The target, an HTH merR-type domain-containing protein: MPSSTWTISELAREFDVTPRTIRFYEDQGIVSPAREGRNRIFGPRDRTRLKLALRGKRLGLQLSEILTLIDMYDGPGDTEVQLRQYLSVLQQHRATLEQQRRDIEDTLQEISLQERQCRELLAQKP

The starting binder: SEEEDKEIARRFNQAFFALYQLGQALRKKGKSEAEVNSIVKKYRKQIKELRKDPKKNAEEVKRLIEILEKKIKELQ

The predicted pose of the binder on its target:
């Protein structure tokens, strides 16, 4: 029942993305479809790599992080080691997002102080 | 052998993980995303080229891992 190959349109539909997005990931070396005439034919490895790339994008990973993440899982390996590496990537990304949140909170506090000062000056206008 | 092939494949996975860590270290040092991407893509290309013949290049990728780890340490 499961397909062993997919067209670009089928994958675009499955993952709710445009064919242009899939071509971008081909250009980046994330997927490497075979050619059958004029058509791109994607295999199970490409589908898995596309899925991982789109997950990384949803999590807010940068392109360089997505590129290295996907290649960490390419080929045979120790499943426990691969999961620990992925956990490390997730934990580092969480720390990055938490630092960004603190920076945003600090900036919002400064904006609030400047808004108060501005309102005070406006209240003094003749 | 099958065990040797798995060990070599793990070595390439280790290389990509080290490259991820280098990207993170560069970001912590304030490098722009454009600079990080440029550096990561260069090393990624090298690792992928070596992976085309993993047995032949097994020692070279080990040396590349050591280079990446040294660069990470220098950024800390």
């Amino acid at each position: 029942m499961p397909s062993s190959t997919w067209t670009i349109s089928e994958l675009a539909r499955e993952f709710d993305v445009t064919p242009r997005t899939i071509r971008f990931y081909e250009d980046q070396g994330i997927v490497s479809p075979a050619r059958e005439g004029r058509n791109r034919i994607f295999g199970p490895r490409d589908r898995t790599r596309l899925k991982l790339a789109l997950r990384g994008k949803r999590l807010g990973l940068q392109l360089s992080e997505i590129l290295t993440l996907i290649d960490m899982y390419d080929g045979p390996g120790d499943t426990e080691v691969q999961l620990r590496q992925y956990l490390s990537v997730l934990q580092q990304h969480r720390a990055t997002l938490e630092q960004q949140r603190r920076d945003i909170e600090d900036t919002l506090q400064e904006i609030s102080l400047q808004e108060r000062q501005c309102r005070e000056l406006l209240a003094q206008k003749p | 052998s099958e065990e040797e092939d798995k060990e070599i494949a793990r070595r390439f996975n280790q290389a990509f993980f080290a490259l991820y860590q280098l990207g993170q270290a560069l970001r912590k040092k304030g490098k722009s995303e454009a600079e990080v991407n440029s550096i990561v893509k260069k090393y990624r290309k090298q690792i992928k080229e070596l992976r085309k013949d993993p047995k032949k290049n097994a020692e070279e990728v080990k040396r590349l891992i050591e280079i990446l780890e040294k660069k990470i340490k220098e950024l800390q």

Every structure and binding outcome here comes from computation, not experiment.

## Positions 10, 17 and 51

What happens if the binder changes R to D at position 10, F to V at 17 and R to Y at 51? The variant is predicted to weaken binding, so the starting design stays. F17, on the binder's first helix, lies against target M72, Q85 and S88, whereas valine reaches only Q85. D10 gains a hydrogen bond to the backbone of target D78, and Y51, on the second helix, trades a salt bridge with target D74 for contact with P76. The smaller side chain at 17 may contribute, but it is not tested alone.

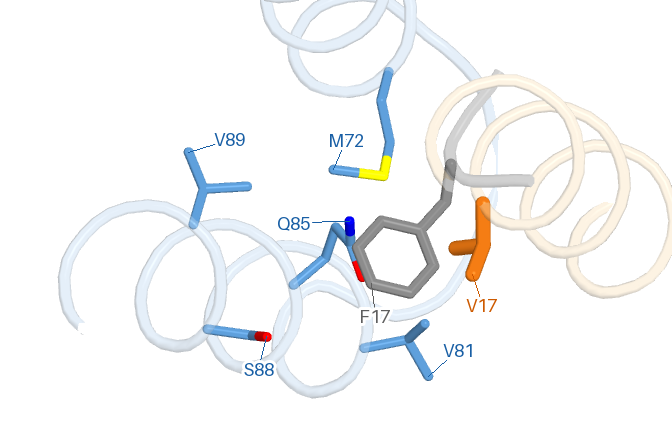
F to V at position 17, old side chain gray and new orange, with target residues including M72, Q85 and S88 in blue. Only one of the repeated predictions is pictured each time, with dashes for its possible hydrogen bonds; the text follows the consensus of the predictions, so the two can differ.

## Positions 20 and 44

How about Y to Q at position 20 with R to H at 44? This pair is predicted to diminish binding and is dropped. Glutamine keeps the tyrosine's contact with target V89 but loses E65 and Q92. Histidine still touches target L67, but gives up backbone hydrogen bonds to Q28 and G29 and replaces the D71 salt bridge with a hydrogen bond. Either loss could matter.

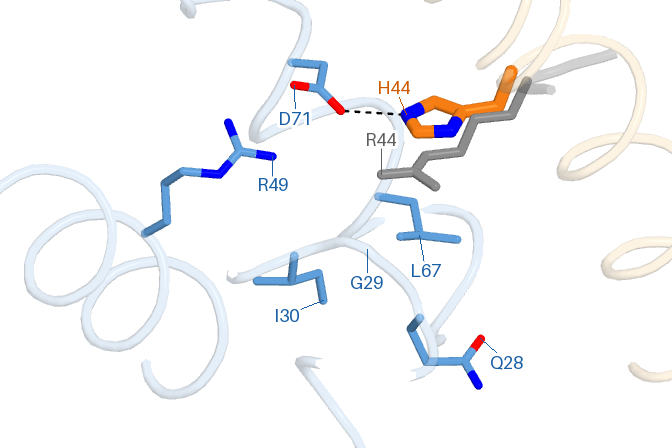
R to H at position 44, beside target Q28, G29, L67 and D71.

## Positions 44, 48 and 51

Suppose the second helix changes R to L at position 44, K to R at 48 and R to Y at 51: what follows? Together these are predicted to boost binding, and all three enter the best design so far. L44 lays a nonpolar side chain against target L67 and D71. R48 takes over the salt bridge to target D71, although it loses the lysine's hydrogen bond to G29 and sits near positive R49. Y51 rests on target P76. A plausible reading is a division of labor, with packing at 44 and charge pairing one helical turn away.

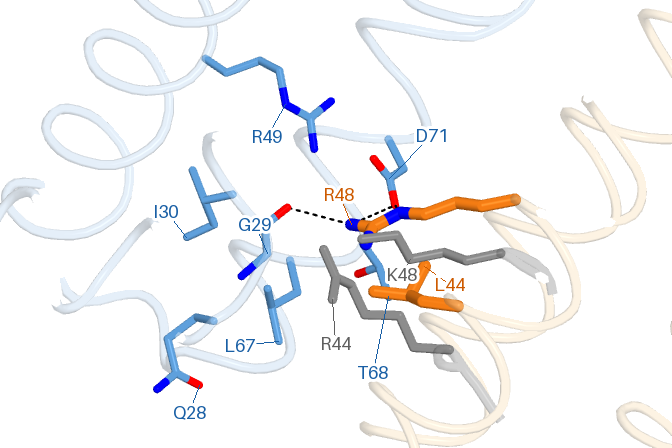
R to L at position 44 and K to R at 48, near target R49, L67 and D71.

## Positions 21, 44 and 51

What do you expect from Q to D at position 21, L to R at 44 and Y to R at 51? The set is predicted to weaken binding sharply and is discarded. Binder position 21 has no lasting contact either way. R44 now hydrogen bonds to the backbone of target S64 and no longer covers D71, while R51 leaves target P76 to pair with D71. Binder L19 and Y20 also lose target T68. Arginines at 44, 48 and 51 may crowd too much positive charge together.

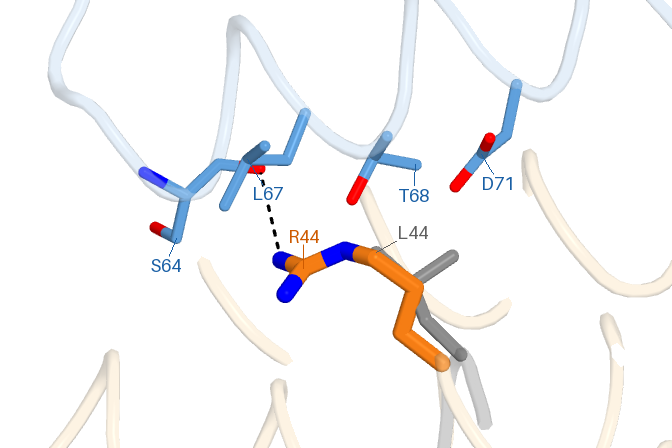
L to R at position 44, with target S64, L67, T68 and D71.

## Positions 9, 19 and 51

Where do A to S at position 9, L to E at 19 and Y to F at 51 lead? They are predicted to diminish binding, and none is kept. S9 and F51 both preserve contact with target P76, and F51 adds G75. E19 hydrogen bonds to target T68, while binder F17 loses target M72. Putting a charge where leucine sat may cost more in lost hydration than the new bond repays.

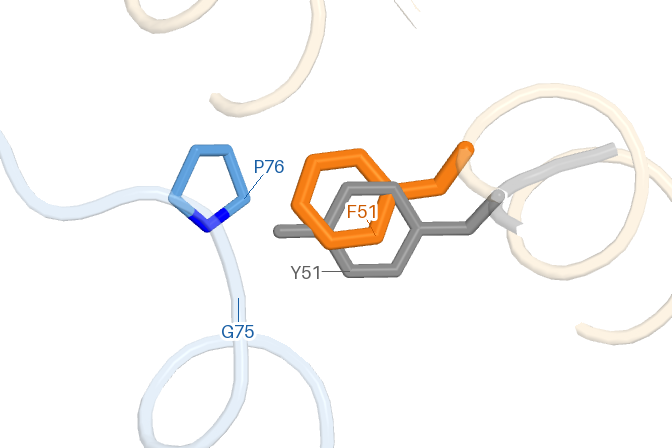
Y to F at position 51, next to target G75 and P76.

## Position 23

What does one methyl group do, with G to A at position 23? It is predicted to weaken binding, so glycine stays. This first-helix glycine has no persistent target contact. Alanine just grazes target S64, and binder V40 gains contact with target L67. Alanine generally suits helices, and these contacts do not explain the result.

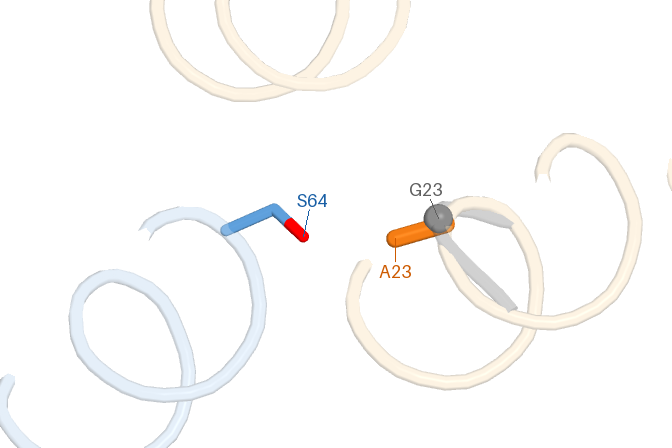
G to A at position 23, near target S64.

## Positions 13, 20 and 27

How do N to Q at position 13, Y to Q at 20 and R to Q at 27 fare? The glutamines are predicted to diminish binding and are set aside. Q13 reaches further than asparagine, hydrogen bonding to the target's loop backbone at P76 and D78. But Q20 loses target E65, Q27 shifts its hydrogen bond from target S64 to Q62, and binder F17 and L19 lose target M72 and T68, respectively. Gains at the loop apparently fail to cover losses along the target helix.

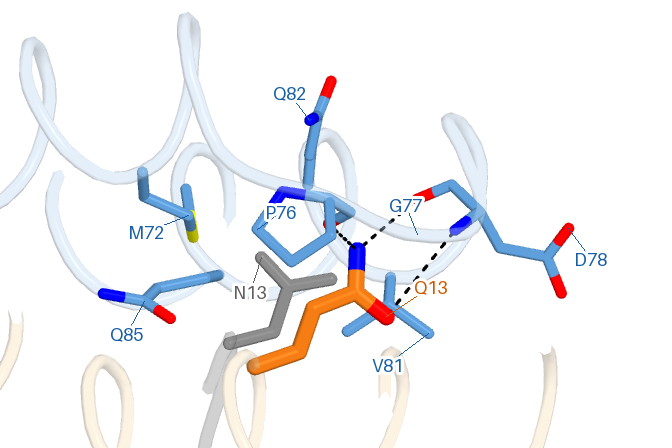
N to Q at position 13, among target P76, G77, D78, V81 and Q85.

## Positions 13 and 17

And N to H at position 13 with F to D at 17? Predicted binding is essentially unchanged, and the best design so far stands. H13 fits against target P76, V81 and Q82, with hydrogen bonds to Q85 and the P76 backbone. D17 loses target M72 and only brushes Q85. The histidine's gains may offset the missing ring, so F17 seems dispensable in at least this setting.

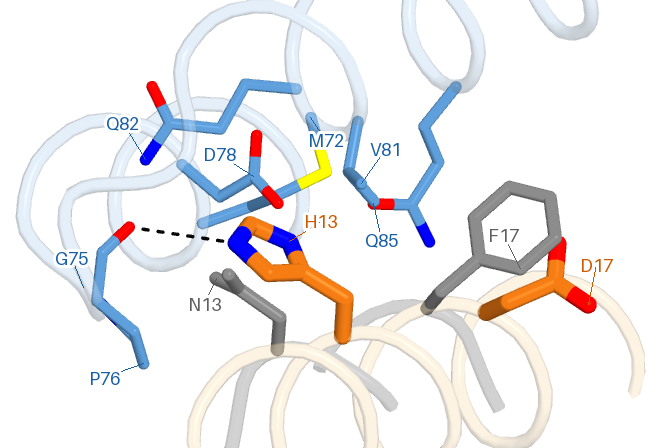
N to H at position 13 and F to D at 17, with target M72, P76, V81 and Q85.

## Positions 33 and 40

What comes of E to S at position 33 and V to Y at 40? The pair is predicted to weaken binding greatly and is rejected. Beforehand, these second-helix residues touch target Q62 and S64, respectively. The variant cannot be placed reliably on the target, so there are no new contacts to read. Tyrosine may be too bulky for the valine's space, though the substitution at 33 could also be responsible.

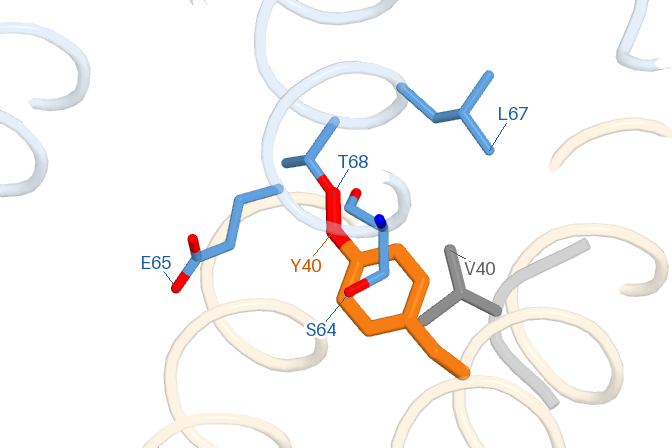
V to Y at position 40, with target S64, E65, L67 and T68.

## Positions 19, 27 and 37

Now take L to Q at position 19, R to Y at 27 and N to Y at 37: which way does it go? This variant is predicted to diminish binding severely and is not kept. In the best design so far, L19 meets target T68, R27 hydrogen bonds to target S64, and N37 bonds to that serine's backbone. The modelled arrangement becomes uncertain. Large rings may fit poorly around target Q62 to S64, but that is conjecture.

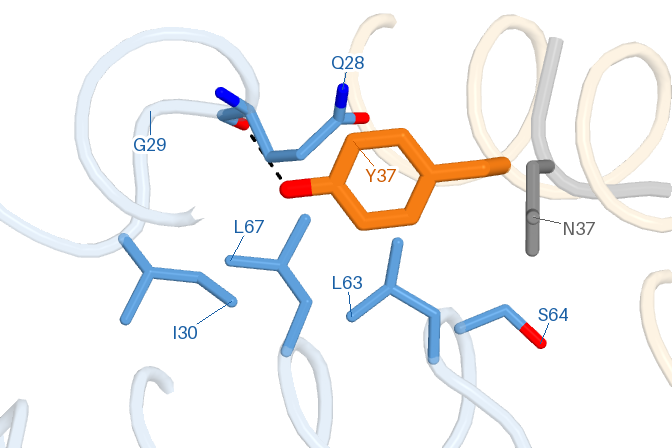
N to Y at position 37, with target Q28, L63, S64 and L67.

## Positions 9, 24 and 40

What about A to Y at position 9, Q to T at 24 and V to L at 40? These are predicted to weaken binding by a wide margin, and all are dropped. Y9 touches target P76 just as alanine does. The shorter T24 loses the hydrogen bond to target E65, and L40 only skims target S64 and T68, where valine sits against S64. As with tyrosine, a larger residue at 40 may fit badly, though neither is tested alone.

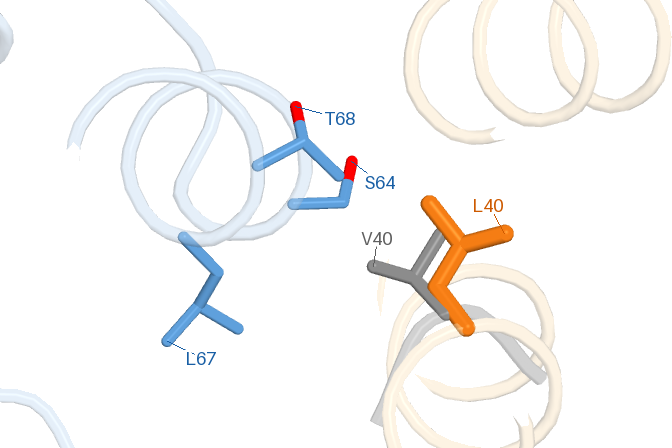
V to L at position 40, beside target S64, L67 and T68.

## Positions 10 and 44

How does the design respond to R to L at position 10 and L to K at 44? The substitutions are predicted to diminish binding and go no further. L10 exchanges a salt bridge with target D78 for contact with V81. K44 pairs with target D71 but brings positive charge near R49, and binder Y51 loses target P76. With binder R48 already serving that aspartate, an uncharged residue at 44 seems the better match.

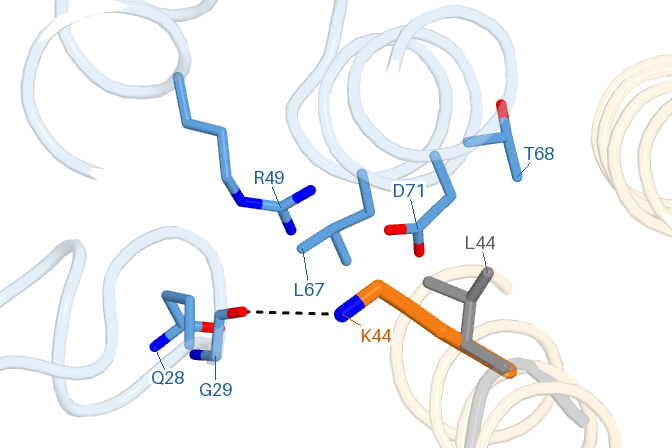
L to K at position 44, near target G29, R49, L67 and D71.

## Position 20

What if the only substitution is Y to L at position 20? Leucine is predicted to strengthen binding, and it joins the best design so far. It keeps contact with target E65 and T68 and reaches L69 in place of V89. Elsewhere, binder N13 gains a hydrogen bond to the backbone of target D78, while binder Q24 loses its bond to target E65. Here the credit belongs to one substitution, probably because a compact, branched hydrocarbon nests against the target's leucine better than a broad ring does.

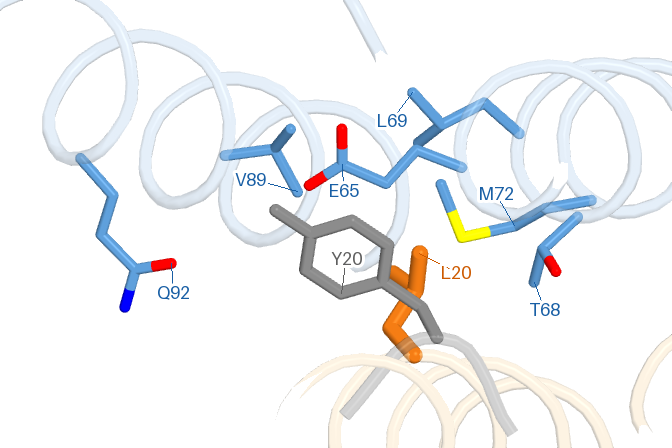
Y to L at position 20, among target E65, T68, L69 and V89.

## Position 9

Does a hydroxyl matter, with A to S at position 9 by itself? Serine is predicted to weaken binding, so alanine remains. Both touch target G77, but with serine, binder R10 loses its salt bridge to target D78, and binder N13 loses its hydrogen bond and packing there. The polar group may unsettle how its neighbors meet this loop.

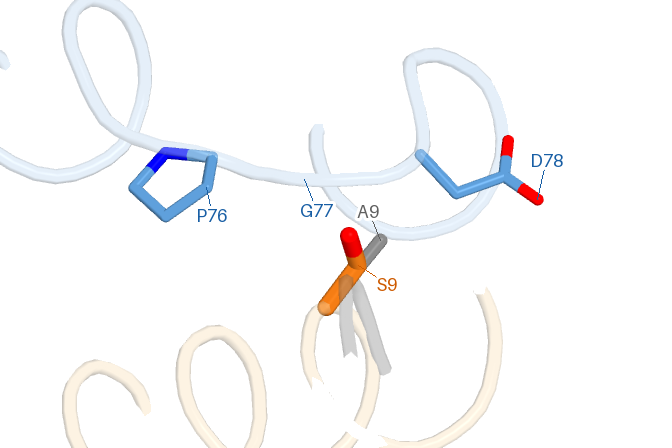
A to S at position 9, beside target P76, G77 and D78.

## Leucine at 37, glutamine at 51

What is your guess for N to L at position 37 with Y to Q at 51? The combination is predicted to diminish binding and is left behind. L37 touches target L63 and S64, but its side chain cannot hydrogen bond as asparagine does. Q51 hardly reaches target G75 and P76, where tyrosine lies against both. A flexible polar side chain may be a poor partner for proline's nonpolar ring.

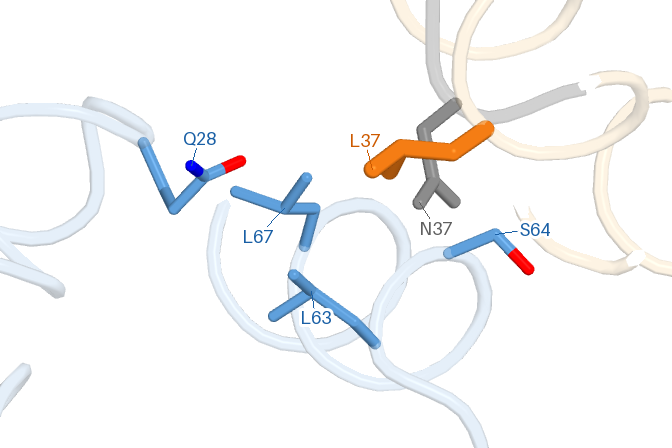
N to L at position 37, with target L63, S64 and L67.

## Alanine at 37, isoleucine at 51

And at the same sites, N to A at position 37 with Y to I at 51? This pair is predicted to boost binding, and both are carried forward. A37 retains target L63 without the hydrogen bond to S64, and I51 sits on target P76. Binder E33 gains a hydrogen bond to the backbone of target L63, and binder L20 adds target V89. A small residue at 37 may let the helix settle while isoleucine covers the proline, but their contributions cannot be separated.

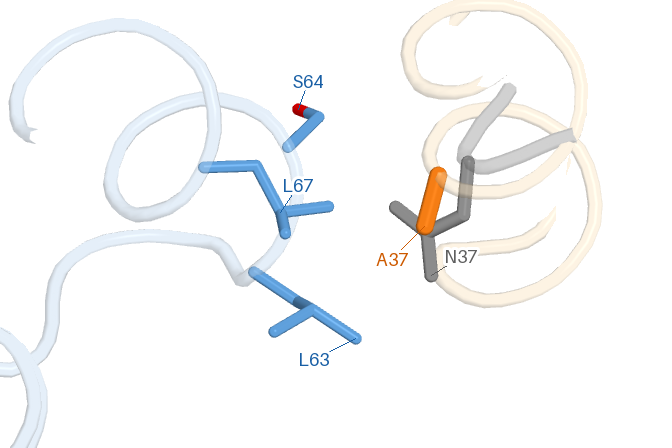
N to A at position 37, with target L63, S64 and L67.

## Positions 12 and 33

What happens with F to M at position 12 and E to M at 33? The methionines are predicted to weaken binding drastically, and neither is adopted. They replace a ring resting on target P76 and a glutamate bonded to the backbone of target L63. No dependable placement emerges, so the cause is unclear, though either contact may help anchor the binder.

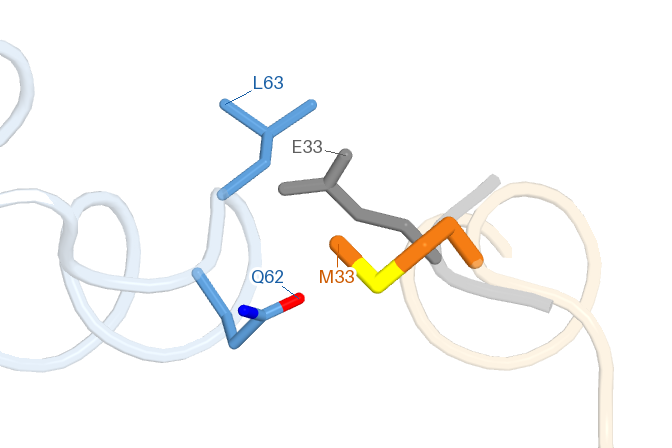
E to M at position 33, with the variant overlaid on the earlier design's pose near target Q62 and L63.

## What the target wants

The best design overall carries L20, A37, L44, R48 and I51, and is predicted to bind far more strongly than the start, with a confidently modelled interface.

Its sequence: SEEEDKEIARRFNQAFFALLQLGQALRKKGKSEAEVASIVKKYLKQIRELIKDPKKNAEEVKRLIEILEKKIKELQ

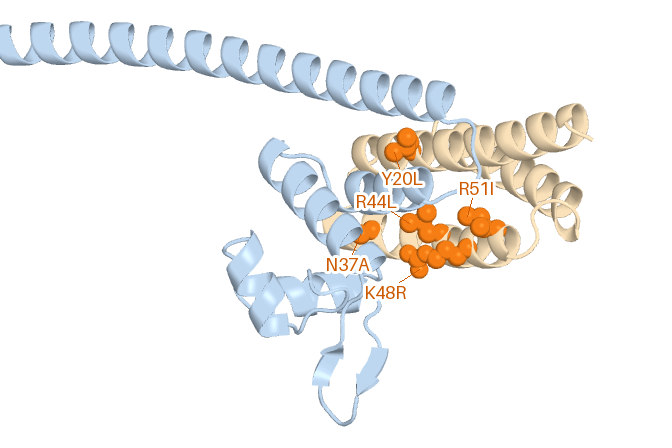
The final complex, target pale blue and binder pale orange, with side chains that differ from the start as orange spheres.

The predictions favor a nonpolar center against the target helix running from L63 to M72. Binder F16, L19, L20 and L44 supply it, with the clearest evidence for leucine at 20. Around it they favor polar partners: R48 for target D71, K41 for target Q28, and E33 for the backbone of target L63. The target loop from P76 to D78 is met by alanine at binder position 9, a hydrogen-bonding residue at 13, and hydrophobic side chains at 12 and 51.

Near target L63 and S64, the predictions favor small binder residues: G23, A37 and V40. They disfavor alanine at 23 and serine at 9, each tested alone. Less certainly, because the substitutions come in groups, they also disfavor bulk at 37 or 40, polar residues at 19 or 20, and a positive charge at 44 alongside R48.